Student: Which surface of the target does this binder cover?

Tutor: An exposed strand edge and the neighbouring sheet face of a histidine kinase/HSP90-like ATPase domain-containing protein from Streptomycetaceae. Every structure and binding effect here is computed, not measured.

Student: The target sequence is: MIEQPPPVQPLGATWARWSVDVQQEDGVTRLRGYVRRKLTEWEYPEDAEQAFVVCLLVTELVGNALRHGKPILDMVDLLIWSSGGTVAVIVSDASPVGPTLTEAGDTDESGRGLALTVASSTACGWCRNRSGKSIWATVGPEPLTQAEHRLGDLTAARAS

The starting binder is: RPALSRDFLVELLSELKPGSVLEVEDPDGDEVFRLFLTKGSSRDGAEFLAALILFAIADNDSDSDFRFEVNGKPTRFERR

Here is the predicted structure of the unmutated complex.
Amino acid sequence: MIEQPPPVQPLGATWARWSVDVQQEDGVTRLRGYVRRKLTEWEYPEDAEQAFVVCLLVTELVGNALRHGKPILDMVDLLIWSSGGTVAVIVSDASPVGPTLTEAGDTDESGRGLALTVASSTACGWCRNRSGKSIWATVGPEPLTQAEHRLGDLTAARAS
Amino acid sequence: RPALSRDFLVELLSELKPGSVLEVEDPDGDEVFRLFLTKGSSRDGAEFLAALILFAIADNDSDSDFRFEVNGKPTRFERR
């Protein structure tokens, strides 16, 4: 398998990448720990709302990919970028053909993972081409740090 | 006229209002990119999103136009 960074990095961005074997039971937990360490290395405060939201997104997006990728996928890739105080979380399968997790006919009954992602992120979405598919979310410094009485506070995970 | 540049996309994305949905379809009508903007984009956020859009359209065999829709309304690119 060839590791490839799927998108073009913004100028000056710092990034880190990991892969999770879909058969590995503690993969999400280990990735979350790696992400927290990397965020600290990038000088994001450990107790900041932004770091918490990034780790939440990793859990939701990677977990979703692992649940919906079995038994088709072998690996799920996690990429995080950091630039100008913005962190992006990108979860990709490396297969040219993977499950279409957000396809209309395949709507997840729980729906909570997607709603939480929208409520917790600055922007989110997905992309695909013939090389693969990615689900992604961004976390910016100011909107999330000041989300107490904004969308994130009102629609936050408290409601689930 | 449909030559998409990173600079144009960054400006478009930076001007989107919170709550916006951007969708991109390839020439066959298949959706290849979707964005939900919960809050305004920072400049670096817009750069990241522009790169994702360009990634989504770059692996196509076609030199045909991609269709962009903002909040369900078709958007034609007119460069300035």

Mutated residues are the binder's, and their contact partners are the target's. Binder Val32 pairs backbones with Arg128, Lys39 pairs with Thr122, and Asp44 hydrogen-bonds to Ser83 and Gly84. Should p.Val32Ile, p.Lys39Arg and p.Asp44Ser weaken binding?

Tutor: No, it should bind better, and this becomes the running best. The pairing persists, Ser44 only grazes Ser83, and the longer Arg39 forms a salt bridge with Glu148. That bridge may help, though no mutation is tested alone.

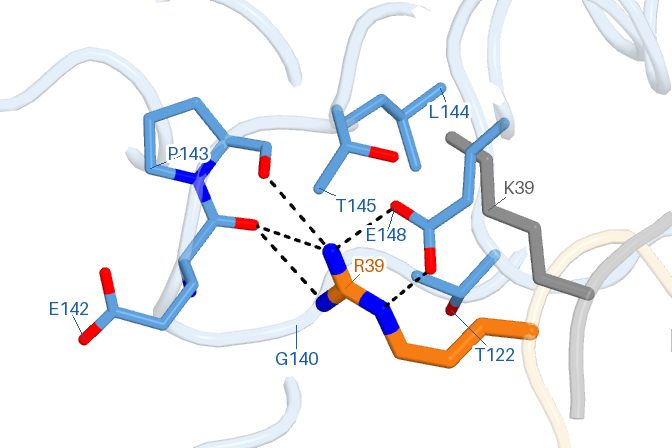
p.Lys39Arg near target Thr122 and Glu148, with the old side chain gray, the new one orange and target residues blue. Dashes in these pictures mark polar contacts in a single prediction; a bond that most other predictions lack is treated as absent in the text.

Student: Val21 grazes Thr155, Glu31 rests on Trp126, and Leu35 on Trp136. What happens with p.Val21Glu, p.Glu31Tyr and p.Leu35His?

Tutor: Predicted binding falls sharply. Glu21 has no lasting contact, Tyr31 leaves Trp126, and His35 hydrogen-bonds to the Cys124 backbone. Polar side chains may suit these formerly hydrophobic strand positions poorly.

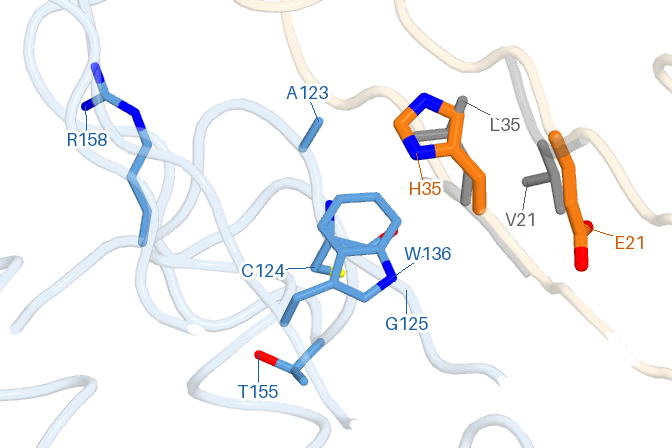
p.Leu35His and p.Val21Glu with target Cys124, Trp136 and Thr155.

Student: Arg34 pairs with Trp126, Phe36 with Cys124, Phe48 lies against Trp81 and Ala88, and Asp59 against Arg130. Do p.Arg34Ser, p.Phe36Leu, p.Phe48Met and p.Asp59Glu improve binding?

Tutor: No, predicted binding stays about the same. Ser34 and Leu36 keep the pairing, Met48 covers much the same patch, and Glu59 still reaches Arg130. Backbone bonds plausibly matter more here than the exact side chains.

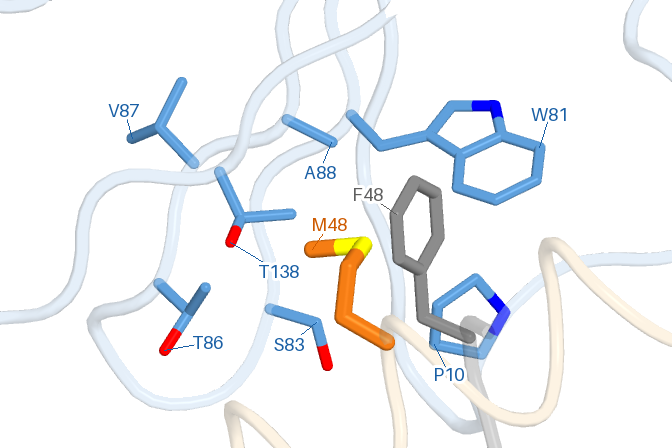
p.Phe48Met with target Trp81, Thr86 and Ala88.

Student: Val21 brushes Thr155, Ile32 pairs with Arg128, and Phe36 touches Val118 and Cys124. Are p.Val21Asp, p.Ile32Leu and p.Phe36Trp likely to reinforce the interaction?

Tutor: No, they are predicted to undermine it. The pairing survives, but Trp36 trades Val118 for Leu101 and Trp126, and Asp21 has no steady partner. Extra bulk or charge on the strands could be responsible.

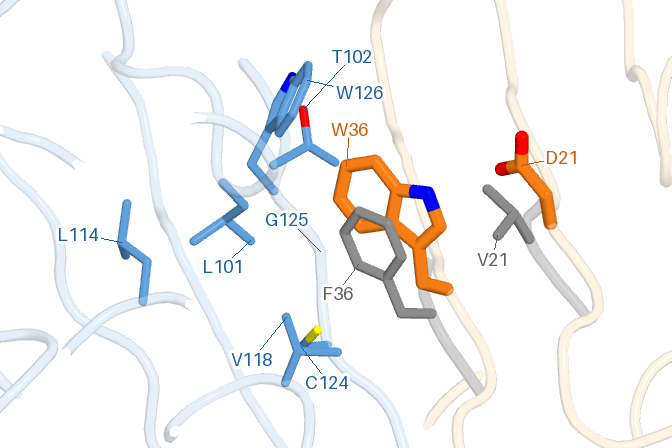
p.Phe36Trp and p.Val21Asp with target Leu101, Val118 and Trp126.

Student: Arg6 has no stable contact, Phe33 sits on Cys127 and Trp136, and Phe48 on Trp81. Do p.Arg6Leu, p.Phe33Trp and p.Phe48Tyr make a better binder?

Tutor: No, a far worse one in the prediction, with no reliable placement on the target. Larger, more polar rings may fit badly, but there are no dependable contacts to confirm that.

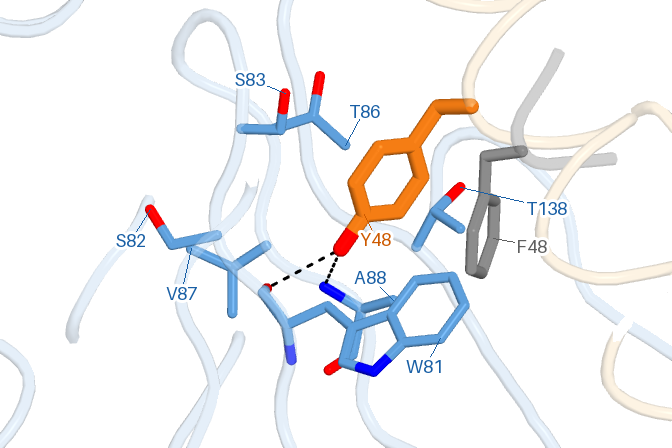
p.Phe48Tyr with target Trp81, Ala88 and Thr138.

Student: Pro18 skims Leu151, Glu31 touches Trp126, and Thr38 pairs with Thr122. How do p.Pro18Leu, p.Glu31Trp and p.Thr38Trp change affinity?

Tutor: They are predicted to lower it greatly. The binder shifts and Leu18 settles against Leu151, but Trp31 leaves Trp126, Trp38 loses the pairing, and binder Arg39 loses its salt bridge. Tryptophan is probably too bulky at the strand's ends.

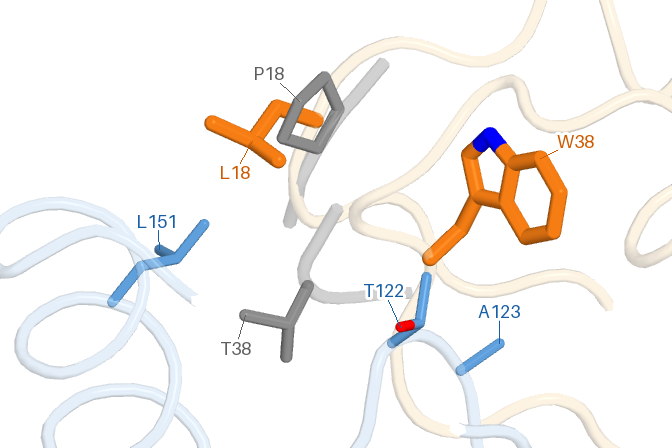
p.Thr38Trp and p.Pro18Leu with target Thr122, Ala123 and Leu151, the old binder laid onto the new pose.

Student: Arg34 and Thr38 pair with Trp126 and Thr122, Ser41 has no steady contact, and Phe48 covers Trp81 and Ile90. Should p.Arg34His, p.Thr38Val, p.Ser41Gln and p.Phe48Val weaken binding?

Tutor: No, it should bind better, making this the running best. The binder shifts with the pairing intact. Val38 adds hydrophobic contact with Val118, Gln41 grazes Thr122, Val48 touches just Thr86, and binder Arg39 gains bonds to the Ala119 and Ser121 backbone. The binder may seat better, though the credit cannot be divided.

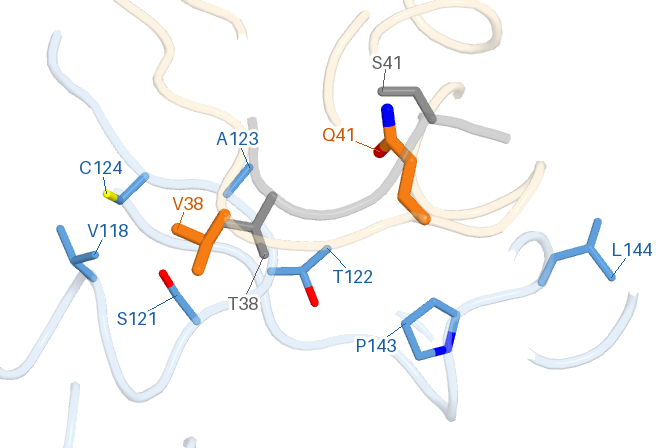
p.Thr38Val and p.Ser41Gln with target Val118, Ser121 and Thr122.

Student: Ser20 has no lasting partner, Leu35 touches Trp136, and Gly40 skims Thr122. What happens with p.Ser20Asp, p.Leu35Ala and p.Gly40Pro?

Tutor: Predicted binding stays put. Asp20 and Pro40 change little, and Ala35 still meets Trp136, so a small nonpolar group seems sufficient there.

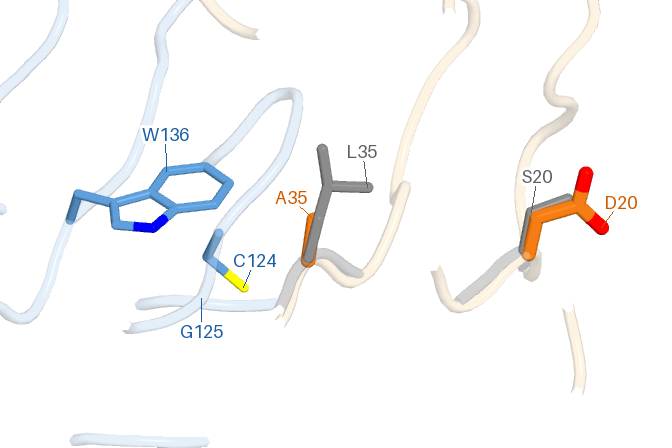
p.Leu35Ala and p.Ser20Asp with target Cys124 and Trp136.

Student: Phe36 pairs with Cys124, Ser42 grazes Thr86, Phe55 touches Pro7 and Trp81, and Asp59 touches Asn129 and Arg130. Do p.Phe36Leu, p.Ser42Ala, p.Phe55Met and p.Asp59Glu improve binding?

Tutor: No, it is predicted to stay similar. Leu36 keeps Cys124, Met55 keeps Trp81, and Glu59 keeps Asn129. The contacts lost with Pro7, Thr86 and Arg130 appear dispensable.

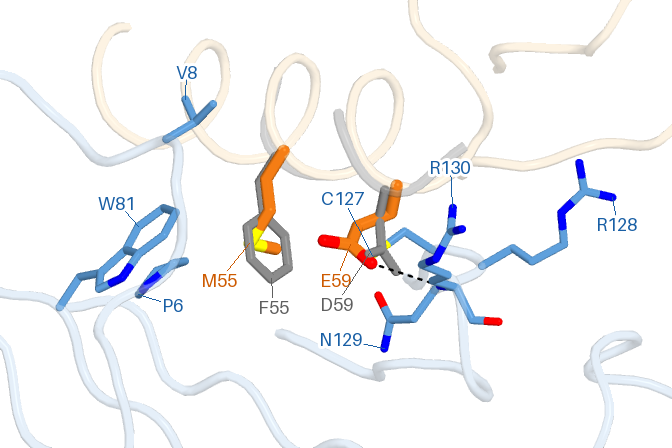
p.Phe55Met and p.Asp59Glu with target Trp81, Asn129 and Arg130.

Student: His34 pairs with Trp126, Ser42 brushes Thr86, and Asp59 bonds to Arg130. Are p.His34Gly, p.Ser42Ala and p.Asp59Met likely to reinforce the interaction?

Tutor: No, they are predicted to undermine it severely, leaving no trustworthy pose. Ala42 has been tolerated, so suspicion falls on flexible glycine loosening the strand, or on losing the acid at 59.

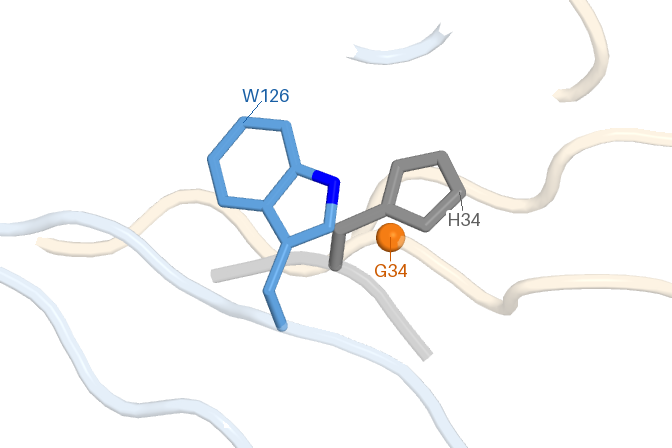
p.His34Gly with target Trp126.

Student: Ala3 has no steady contact, Glu31 rests on Trp126, and Phe36 on Cys124. Do p.Ala3Met, p.Glu31Val and p.Phe36Leu make a better binder?

Tutor: No, it is about the same in the prediction. Met3 finds no partner, while Val31 and Leu36 preserve those contacts, suggesting that Glu31's charge is unnecessary.

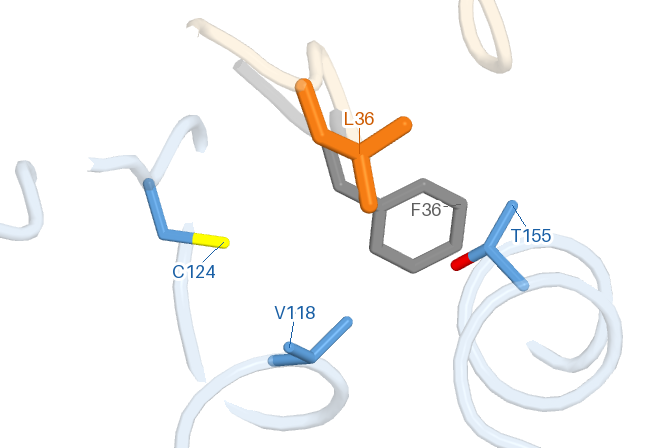
p.Phe36Leu with target Val118 and Cys124.

Student: Phe33 touches Cys127 and Trp136, Leu37 touches Thr122, and Leu49 touches Ala123 and Trp136. How do p.Phe33Tyr, p.Leu37Lys and p.Leu49Met change affinity?

Tutor: They are predicted to lower it sharply. Tyr33 keeps its partners, but Lys37 makes only glancing contact, Met49 leaves Trp136, and binder Val38 unpairs from Thr122. Added polarity and looser packing may both contribute.

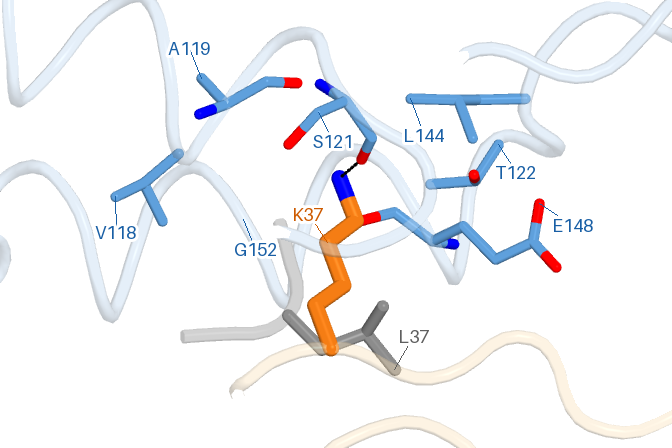
p.Leu37Lys with target Val118 and Thr122.

Student: Leu37 rests on Thr122, Val48 on Thr86, and Asp59 bonds to Arg130. Should p.Leu37Met, p.Val48Met and p.Asp59Glu weaken binding?

Tutor: No, it should match the running best. Met37 meets Ala123, Met48 spreads onto Trp81 and Ala88, and Glu59 forms a salt bridge with Arg130. Why these extra contacts bring no gain is unclear.

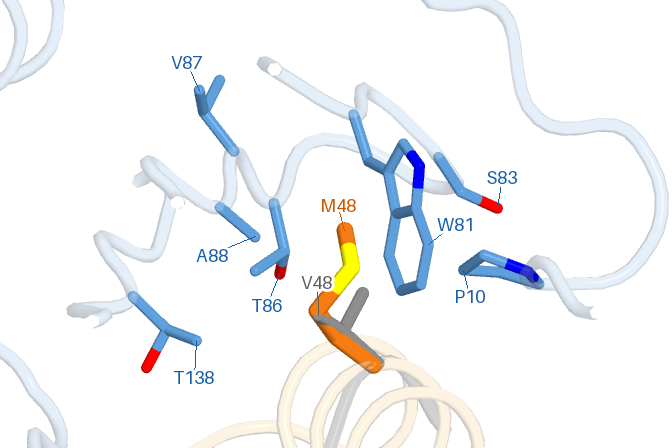
p.Val48Met with target Trp81, Thr86 and Ala88.

Student: Phe33 lies on Cys127 and Trp136, Phe36 on Cys124, and Ser44 hydrogen-bonds to Gly84 and Thr86. What happens with p.Phe33Ser, p.Phe36Met and p.Ser44Glu?

Tutor: Predicted binding decreases. Ser33 bonds to the Trp126 backbone but abandons Trp136, Met36 keeps only its pairing, and Glu44 loses the hydrogen bonds. Reduced hydrophobic cover is a plausible cause.

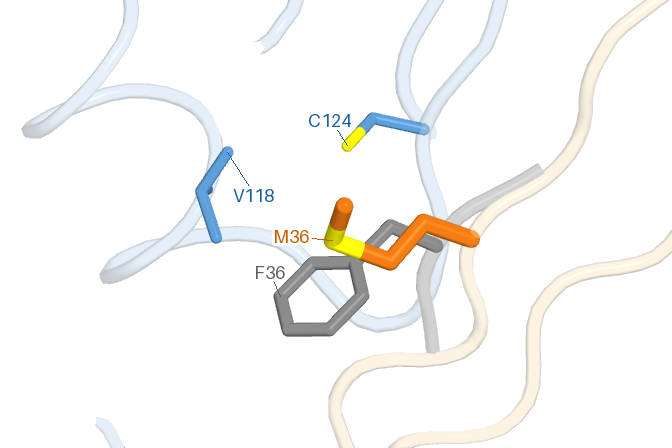
p.Phe36Met with target Val118 and Cys124.

Student: Ser42 skims Thr86, Phe55 touches Pro7 and Trp81, and Asp59 touches Asn129 and Arg130. Do p.Ser42Ala, p.Phe55Met and p.Asp59Glu improve binding with Phe36 retained?

Tutor: No, predicted binding barely moves. Ala42 loses contact, while Met55 and Glu59 again keep Trp81 and Asn129. This trio fares alike with Leu36, so leucine and phenylalanine look interchangeable there.

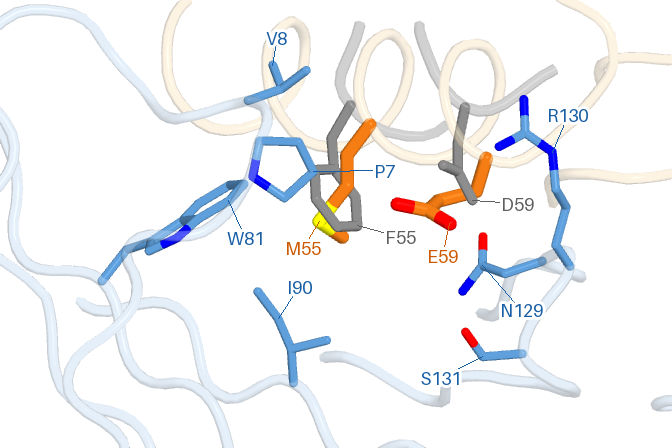
p.Phe55Met and p.Asp59Glu with target Pro7, Trp81 and Asn129.

Student: Arg6 grazes Pro10, Phe33 and Leu52 touch Trp136, and Leu52 and Phe55 touch Trp81. Are p.Arg6Phe, p.Phe33Ile, p.Leu52Phe and p.Phe55Asn likely to reinforce the interaction?

Tutor: No, they are predicted to undermine it. Phe6 and Asn55 reach Val8, but Ile33 loses Trp136, and both Phe52 and Asn55 leave Trp81. Poorer packing on these tryptophans probably outweighs the gains.

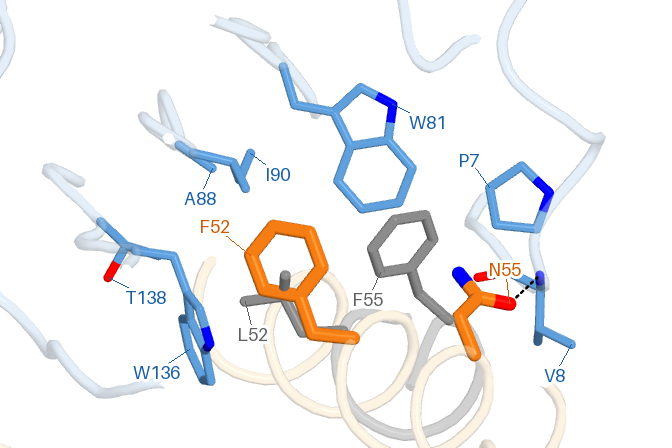
p.Leu52Phe and p.Phe55Asn with target Val8, Trp81 and Trp136.

Student: His34 pairs with Trp126, Gly40 brushes Thr122, Leu49 touches Trp136, and Phe55 touches Trp81. Do p.His34Trp, p.Gly40Val, p.Leu49Ser and p.Phe55Met make a better binder?

Tutor: No, a far worse one in the prediction, with no credible pose. Met55 is tolerated elsewhere, so bulk at 34 or 40, or lost hydrophobic packing at 49, is more suspect.

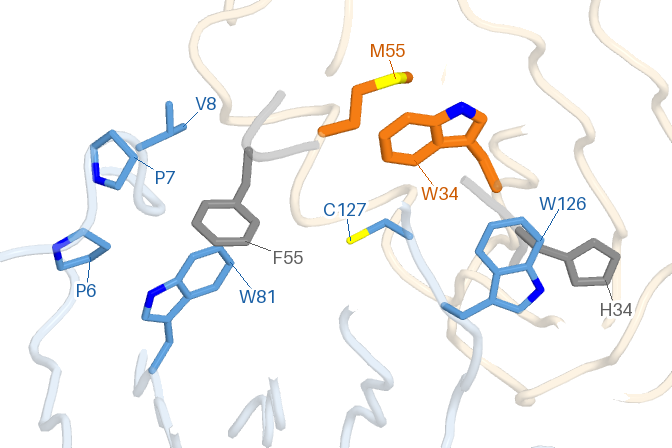
p.Phe55Met and p.His34Trp with target Trp81 and Trp126, the variant laid onto the earlier design's pose.

Student: Which design is best overall?

Tutor: The one carrying p.Val32Ile, p.Arg34His, p.Thr38Val, p.Lys39Arg, p.Ser41Gln, p.Asp44Ser and p.Phe48Val. It has a confidently modelled interface and is predicted to bind far better than the start.

Its sequence is: RPALSRDFLVELLSELKPGSVLEVEDPDGDEIFHLFLVRGQSRSGAEVLAALILFAIADNDSDSDFRFEVNGKPTRFERR

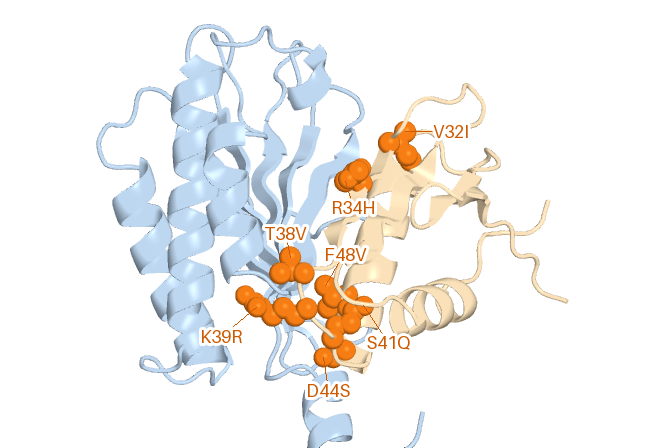
The final complex, target pale blue and binder pale orange, with side chains that differ from the start as orange spheres.

Student: What does this target want from a binder?

Tutor: The predictions favor a strand whose backbone, at binder positions 32, 34, 36, 38 and 39, pairs with the target's edge from Arg128 to Thr122. Beside it, they favor hydrophobic cover for target Trp136 and Trp81 from binder Phe33, Leu49, Leu52 and phenylalanine or methionine at 55, with nonpolar residues at 35 and 37. Binder Val38, Arg39 and Ser44 suit the region around the strand's end, and an acid at 59 suits target Asn129 and Arg130. Position 48 accepts valine, methionine or phenylalanine.

Mutations are tested in groups, so the cautions are tentative: avoid replacing Phe33 or Leu49, large aromatics at 31 or 38, glycine or tryptophan at 34, acids at 21, and lysine at 37.